The target was the Phage gp6-like head-tail connector protein, possibly a single domain of it.

Target sequence: MIQEIKDYLRIDDDADMGLEGIIQRGKKYLSRLTGTTLNFEEEDLPQQLLFDYCRYTINNSLEYFETNFATDILMLQLQEGVKACENESEA

Starting antibody Fv, VH then VL, each chain numbered sequentially: VH: QVQLVQSGAEVKKPGSSVKVSCKTSGGTFTNYWINWVRQAPGQGPEWMGRVFTEDGYTNYAQKFQGRITITADKSTSTAYMELSSLTSEDTAIYYCARAIILGGIQLFLYWGQGTLVTVSS VL: QSVLTQPPSASGTPGQRVTISCSGSSSNIGLDRLNWYQHLPGTAPKLLMSSVINRFSGVPARFSGSKSGTSASLAISGLRSEDEADYYCASSEGVLSGVVFGGGTKLTVL

All structures and all verdicts on binding given here came from computation; none was measured at the bench.

The first step took the starting design as its template and made two substitutions in VH, Y32P in CDR-H1 and F52S in CDR-H2. The pair scored far below the template. Y32 had only grazed target G35 and T36, whereas F52 had lain against target S31 and R32. The model no longer settled on a reliable binding arrangement, so the new contacts could not be read. Serine is much smaller than phenylalanine and has no aromatic ring, which probably cost contact at S31 and R32, but the proline came in at the same time and the blame could not be divided. The starting design remained the template.

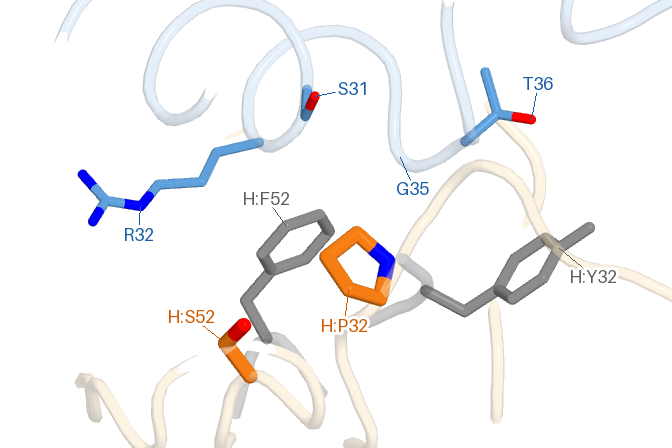
VH Y32P and F52S laid onto the earlier design's pose, with old side chains in gray, new ones in orange and target S31, R32, G35 and T36 in blue. Here and below, any dashes link polar atoms that lie close in one sampled model; the text follows the consensus of the predictions, so the two can differ.

The second step paired D55Q in CDR-H2 with I100M in CDR-H3, both in VH. Predicted affinity fell sharply. In the template, D55 formed a salt bridge with target R32, while I100 made only marginal contact with target A84 and C85. Glutamine is uncharged and cannot form that salt bridge, a likely part of the loss. What the methionine contributed stayed unknown, since the two changes were never separated and the predicted complex was not dependable. The template did not change.

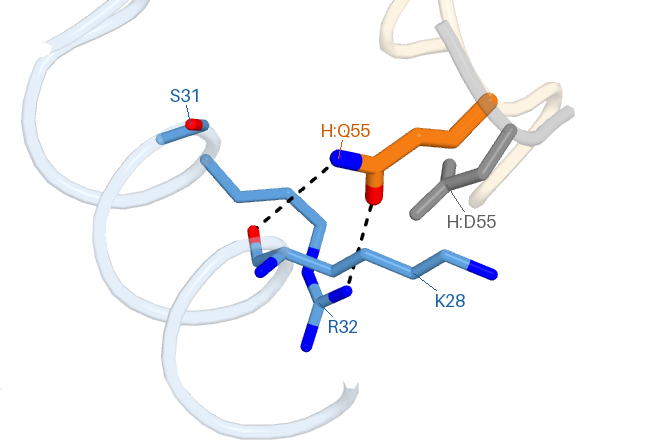
VH D55Q, with target K28, S31 and R32.

Next came a single substitution at a position already visited, VH F52D. It came out far behind in the prediction. The phenylalanine had packed against target S31 and R32; with aspartate there, no trustworthy placement of the antibody emerged. An acid might have been expected to suit the positively charged R32, yet the result suggests that the charge did not make up for the lost aromatic surface. F52 stayed in the template.

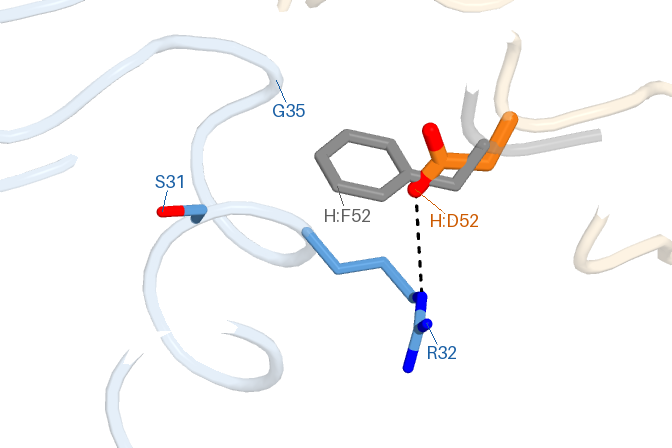
VH F52D, with target S31, R32 and G35.

The fourth step combined Y57D in CDR-H2 with G104P in CDR-H3, again both in VH. The double variant scored above the template and replaced it. Y57 had packed on target R32; D57 kept that contact and added a salt bridge to the same residue, as opposite charges allow. At 104, the glycine's backbone hydrogen bond to target Q77 disappeared, and the proline merely skimmed target L74. Neighboring CDR-H3 residues made up contact: G103 formed a backbone-to-backbone hydrogen bond with Q77, I100 packed on A84 and L102 reached V82. Q1, at the start of VH, lost its contact with A91. This step alone could not show which substitution mattered.

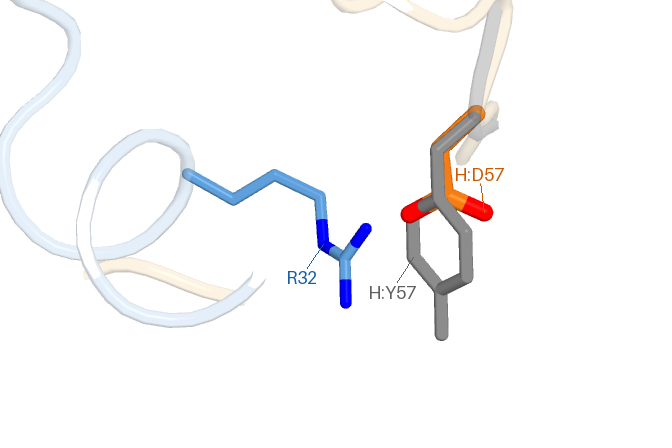
VH Y57D, with target R32.

The fifth step placed W33D in CDR-H1 alongside F52Q in CDR-H2 of VH. Predicted binding was far weaker. W33 had packed on target R32 and its side chain had hydrogen-bonded to that residue's backbone, while F52 had covered S31 and R32. Both replacements were smaller, polar and without a ring, so a loss of aromatic contact around R32 is the likeliest reading. The model gave no clear interface for the variant, and the two effects could not be told apart. The template from the fourth step was kept.

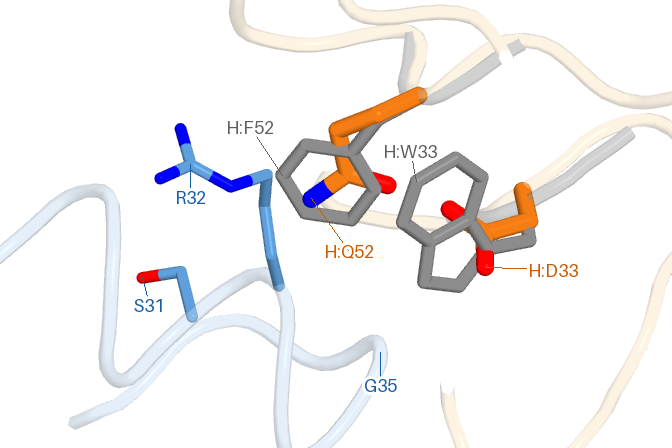
VH W33D and F52Q laid onto the earlier design's pose, with target S31, R32 and G35.

The sixth step changed W33 on its own, to lysine. This too scored far below the template. The same tryptophan contacts with target R32 were at stake, and once more the predicted pose could not be relied on. Lysine carries the same positive charge as R32, so repulsion, together with the missing aromatic ring, probably explains the drop. W33 was retained.

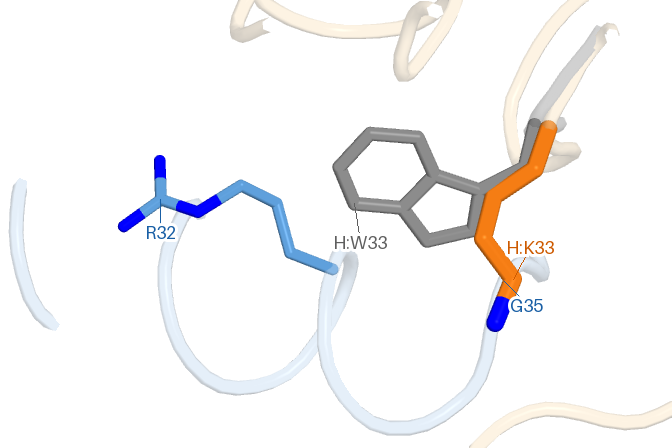
VH W33K laid onto the earlier design's pose, with target R32 and G35.

In the seventh step, VH D55 became histidine. The variant came out behind in the prediction, plainly though not drastically. The aspartate's salt bridge with target R32 was gone, and the histidine packed on target K28 instead. Here the interface could still be read, and it suggests that contact with K28 was a poor exchange for a charge pair with R32. D55 remained in the template.

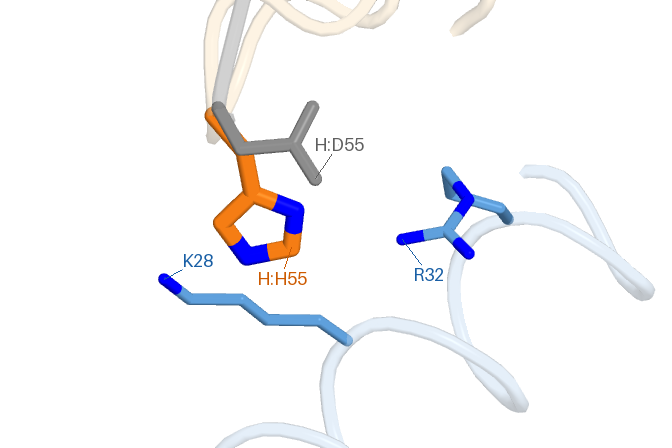
VH D55H, with target K28 and R32.

The eighth step moved to VL, with S57T in CDR-L2. Predicted affinity was essentially unchanged. Serine had packed on target S89, and threonine did the same. The two side chains are alike in polarity and differ by one methyl group, which fits so small an effect. The substitution was not carried forward.

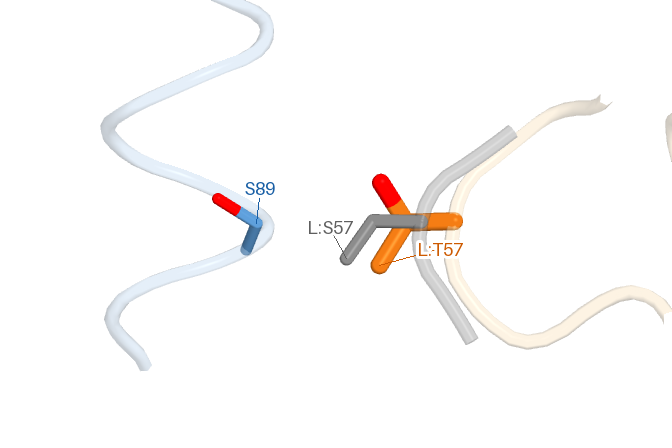
VL S57T, with target S89.

The ninth step made two substitutions in CDR-H3 of VH, R98F and Y110L. Together they scored far below the template. Both original residues had served target E88: R98 through a salt bridge, Y110 through packing and a hydrogen bond. Phenylalanine and leucine can offer neither a positive charge nor a side-chain hydrogen bond, so E88 was probably left without polar partners. No dependable pose was available to confirm this, nor could the loss be assigned to one residue. Both originals stayed.

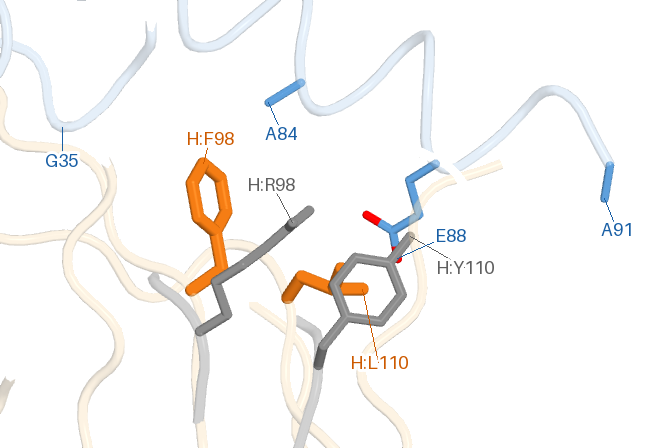
VH R98F and Y110L, with target G35, A84, E88 and A91.

Step ten was VL G98P, in CDR-L3. Predicted binding was stronger, and the variant became the template. Neither the glycine nor the proline held any lasting contact with the target. Elsewhere, VH I101 gained packing on target G35 and VL S57 lost its packing on S89. These modest shifts do not account for the gain. Proline is more rigid than glycine, so a steadier loop is possible, but the contacts do not show it.

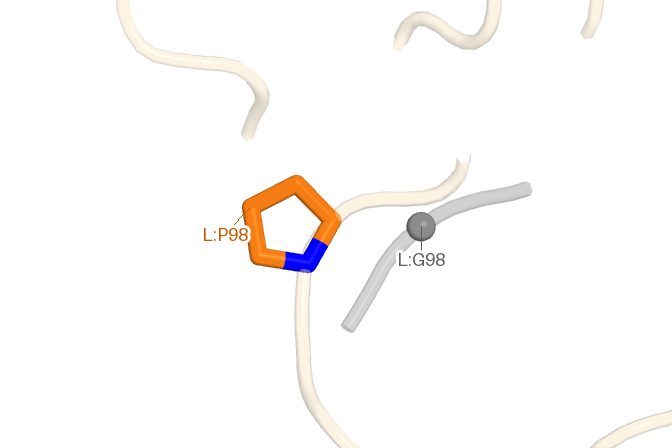
VL G98P, with no target residue close enough to be drawn.

The eleventh step returned VH position 57 from aspartate to the original tyrosine, D57Y. It came out level with the template in the prediction. The salt bridge with target R32 was lost, but the tyrosine still packed on that residue. VL V95 gained packing on target L33, while VH I101 gave up G35. Aromatic contact and charge thus seemed to serve about equally well here, which makes Y57D an unlikely main source of the gain at the fourth step. The template kept D57.

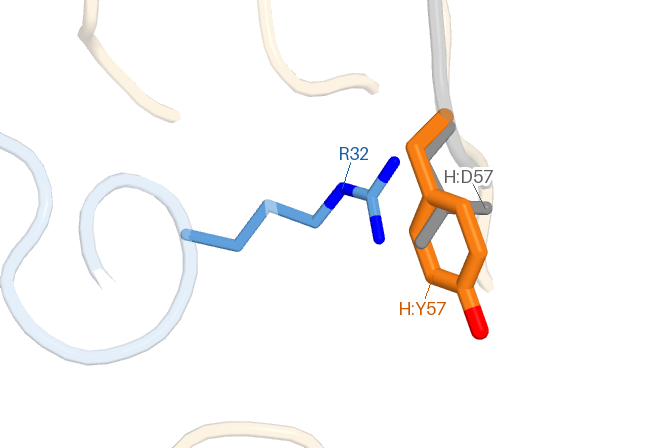
VH D57Y, with target R32.

The twelfth step joined D55N in CDR-H2 to G103H in CDR-H3, both in VH. Predicted affinity fell steeply. D55 had packed on target K28 and held its salt bridge with R32; G103 had shared a backbone-to-backbone hydrogen bond with Q77. Asparagine is close to aspartate in size but has no charge, so losing the salt bridge probably hurt. The bulkier histidine may have hurt as well, and without a usable pose the shares stayed unknown. The template stood.

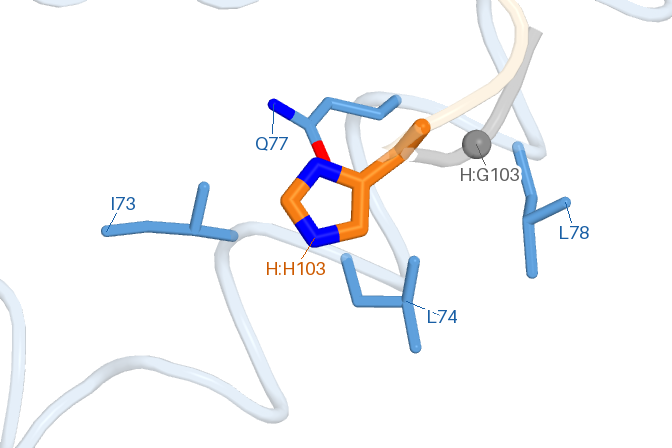
VH G103H laid onto the earlier design's pose, with target I73, L74, Q77 and L78.

The thirteenth step tried VH F52T alone. It scored far below the template. Phenylalanine had again been packing on target S31 and R32, and with threonine the model found no convincing way to dock the antibody. Threonine is small and has no ring, so it likely covered too little of this surface. F52 was kept.

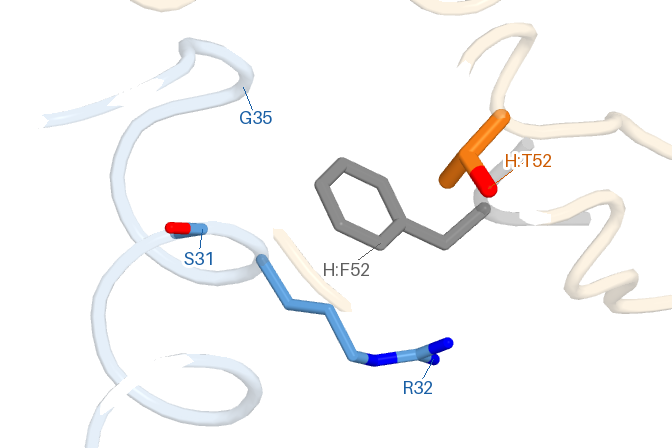
VH F52T, with target S31, R32 and G35.

Step fourteen combined F29S in CDR-H1 with D57Y in CDR-H2, both in VH. The pair came out ahead in the prediction and became the template. F29 had made no steady contact with the target, whereas S29 formed a hydrogen bond to target E88, a fitting partner for a small hydroxyl group. Y57 gave up the salt bridge with R32 but kept packing on it. Around them, Q1 gained a backbone-to-backbone hydrogen bond with A91, V2 packed on E88 and F52 extended to G35, while N31 lost its packing on T36 and T37 and its backbone bond to T36. Because D57Y alone had changed little, the gain probably depended on F29S, though F29S was never tested alone.

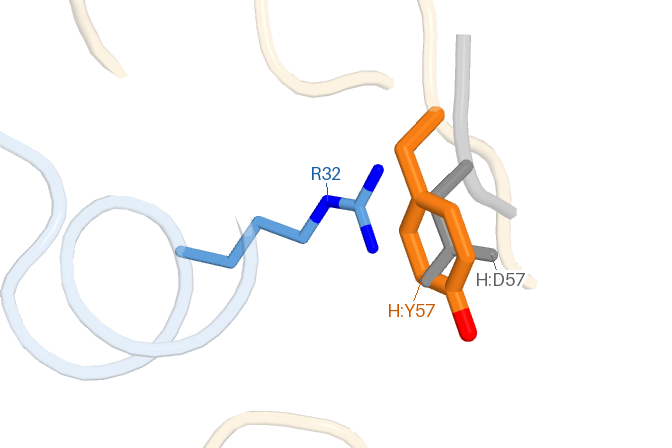
VH D57Y, with target R32.

The fifteenth step undid one earlier substitution, taking VH position 104 from proline back to glycine, P104G. Predicted binding was weaker. Both residues only brushed target L74 and Q77, so the direct contacts explain nothing. The surroundings did shift: I100 lost its packing on A84 and C85, and L102 lost G81, although T28 and S29 gained backbone hydrogen bonds to E88. Proline's rigidity may have helped hold CDR-H3 in place. P104 stayed.

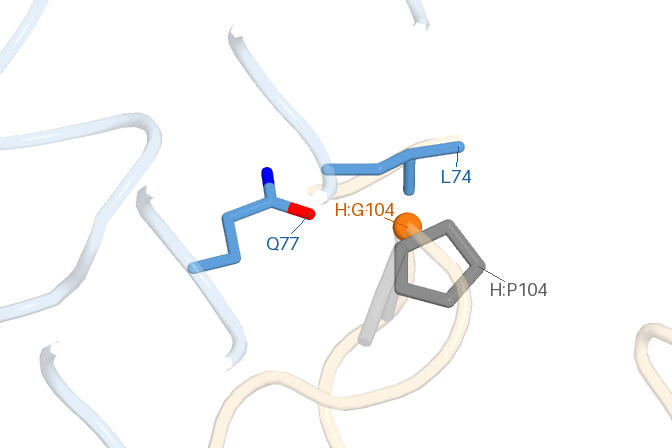
VH P104G, with target L74 and Q77.

The sixteenth step made VH L109F in CDR-H3. It scored about the same as the template. Leucine had no steady target contact, while phenylalanine packed on target C85. I100 also gained G81, and T28 and S29 gained backbone hydrogen bonds to E88, but Q1 lost its backbone bond with A91 and L102 lost C85. Gains and losses may simply have balanced. L109 was kept.

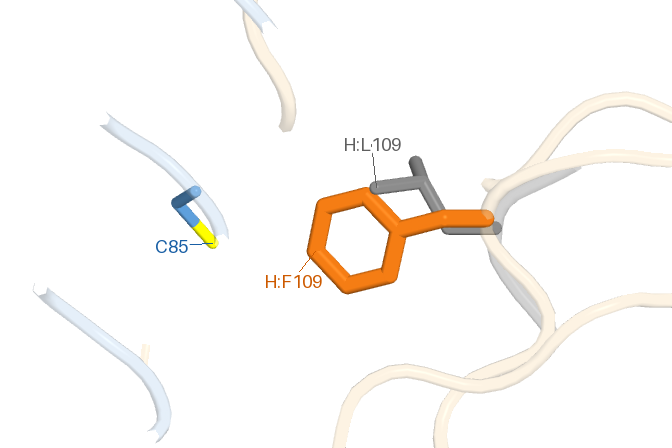
VH L109F, with target C85.

The best design was therefore the template set at step fourteen. It differed from the start by F29S and G104P in VH and G98P in VL, with Y57 restored, and its predicted binding was far stronger than the starting design's.

Final design, VH then VL: VH: QVQLVQSGAEVKKPGSSVKVSCKTSGGTSTNYWINWVRQAPGQGPEWMGRVFTEDGYTNYAQKFQGRITITADKSTSTAYMELSSLTSEDTAIYYCARAIILGPIQLFLYWGQGTLVTVSS VL: QSVLTQPPSASGTPGQRVTISCSGSSSNIGLDRLNWYQHLPGTAPKLLMSSVINRFSGVPARFSGSKSGTSASLAISGLRSEDEADYYCASSEGVLSPVVFGGGTKLTVL

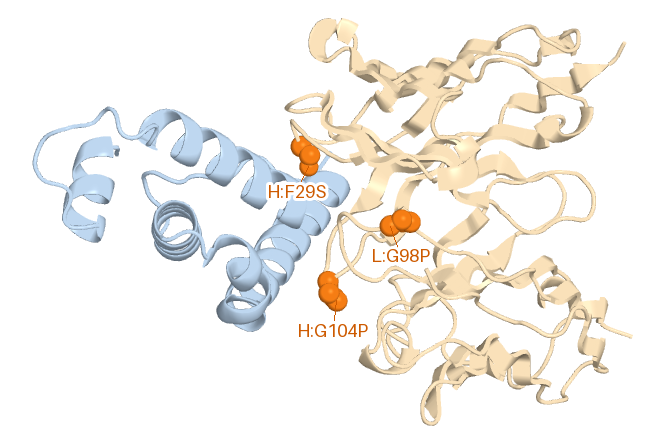
The whole final complex, with the target in pale blue, the binder in pale orange and the side chains that differ from the start as orange spheres.

For this target, the predictions favor a VH-led interface built around two charged residues, R32 and E88. Near R32, position 52 calls for phenylalanine: serine, aspartate, glutamine and threonine all fell far behind, two of them tested alone. Position 33 favors tryptophan; lysine failed alone and aspartate failed in a pair. Position 55 favors aspartate and its salt bridge, since histidine alone was worse and glutamine and asparagine sat in pairs that lost heavily. Position 57 is more forgiving, accepting tyrosine or aspartate.

At E88, the predictions favor keeping R98 and Y110, though these were only changed together, and a small polar serine at 29, with the doubt that it arrived alongside D57Y. In CDR-H3, I100, I101 and L102 supply greasy contact with the surface from T34 to C85, and proline at 104 is preferred to glycine. In VL, V95 and L96 pack on L33, and proline at 98 helped for reasons the contacts do not reveal. What the predictions advise against is trading the aromatic residues at 33 and 52 for small or polar ones, placing a positive charge at 33, or removing the negative charge at 55.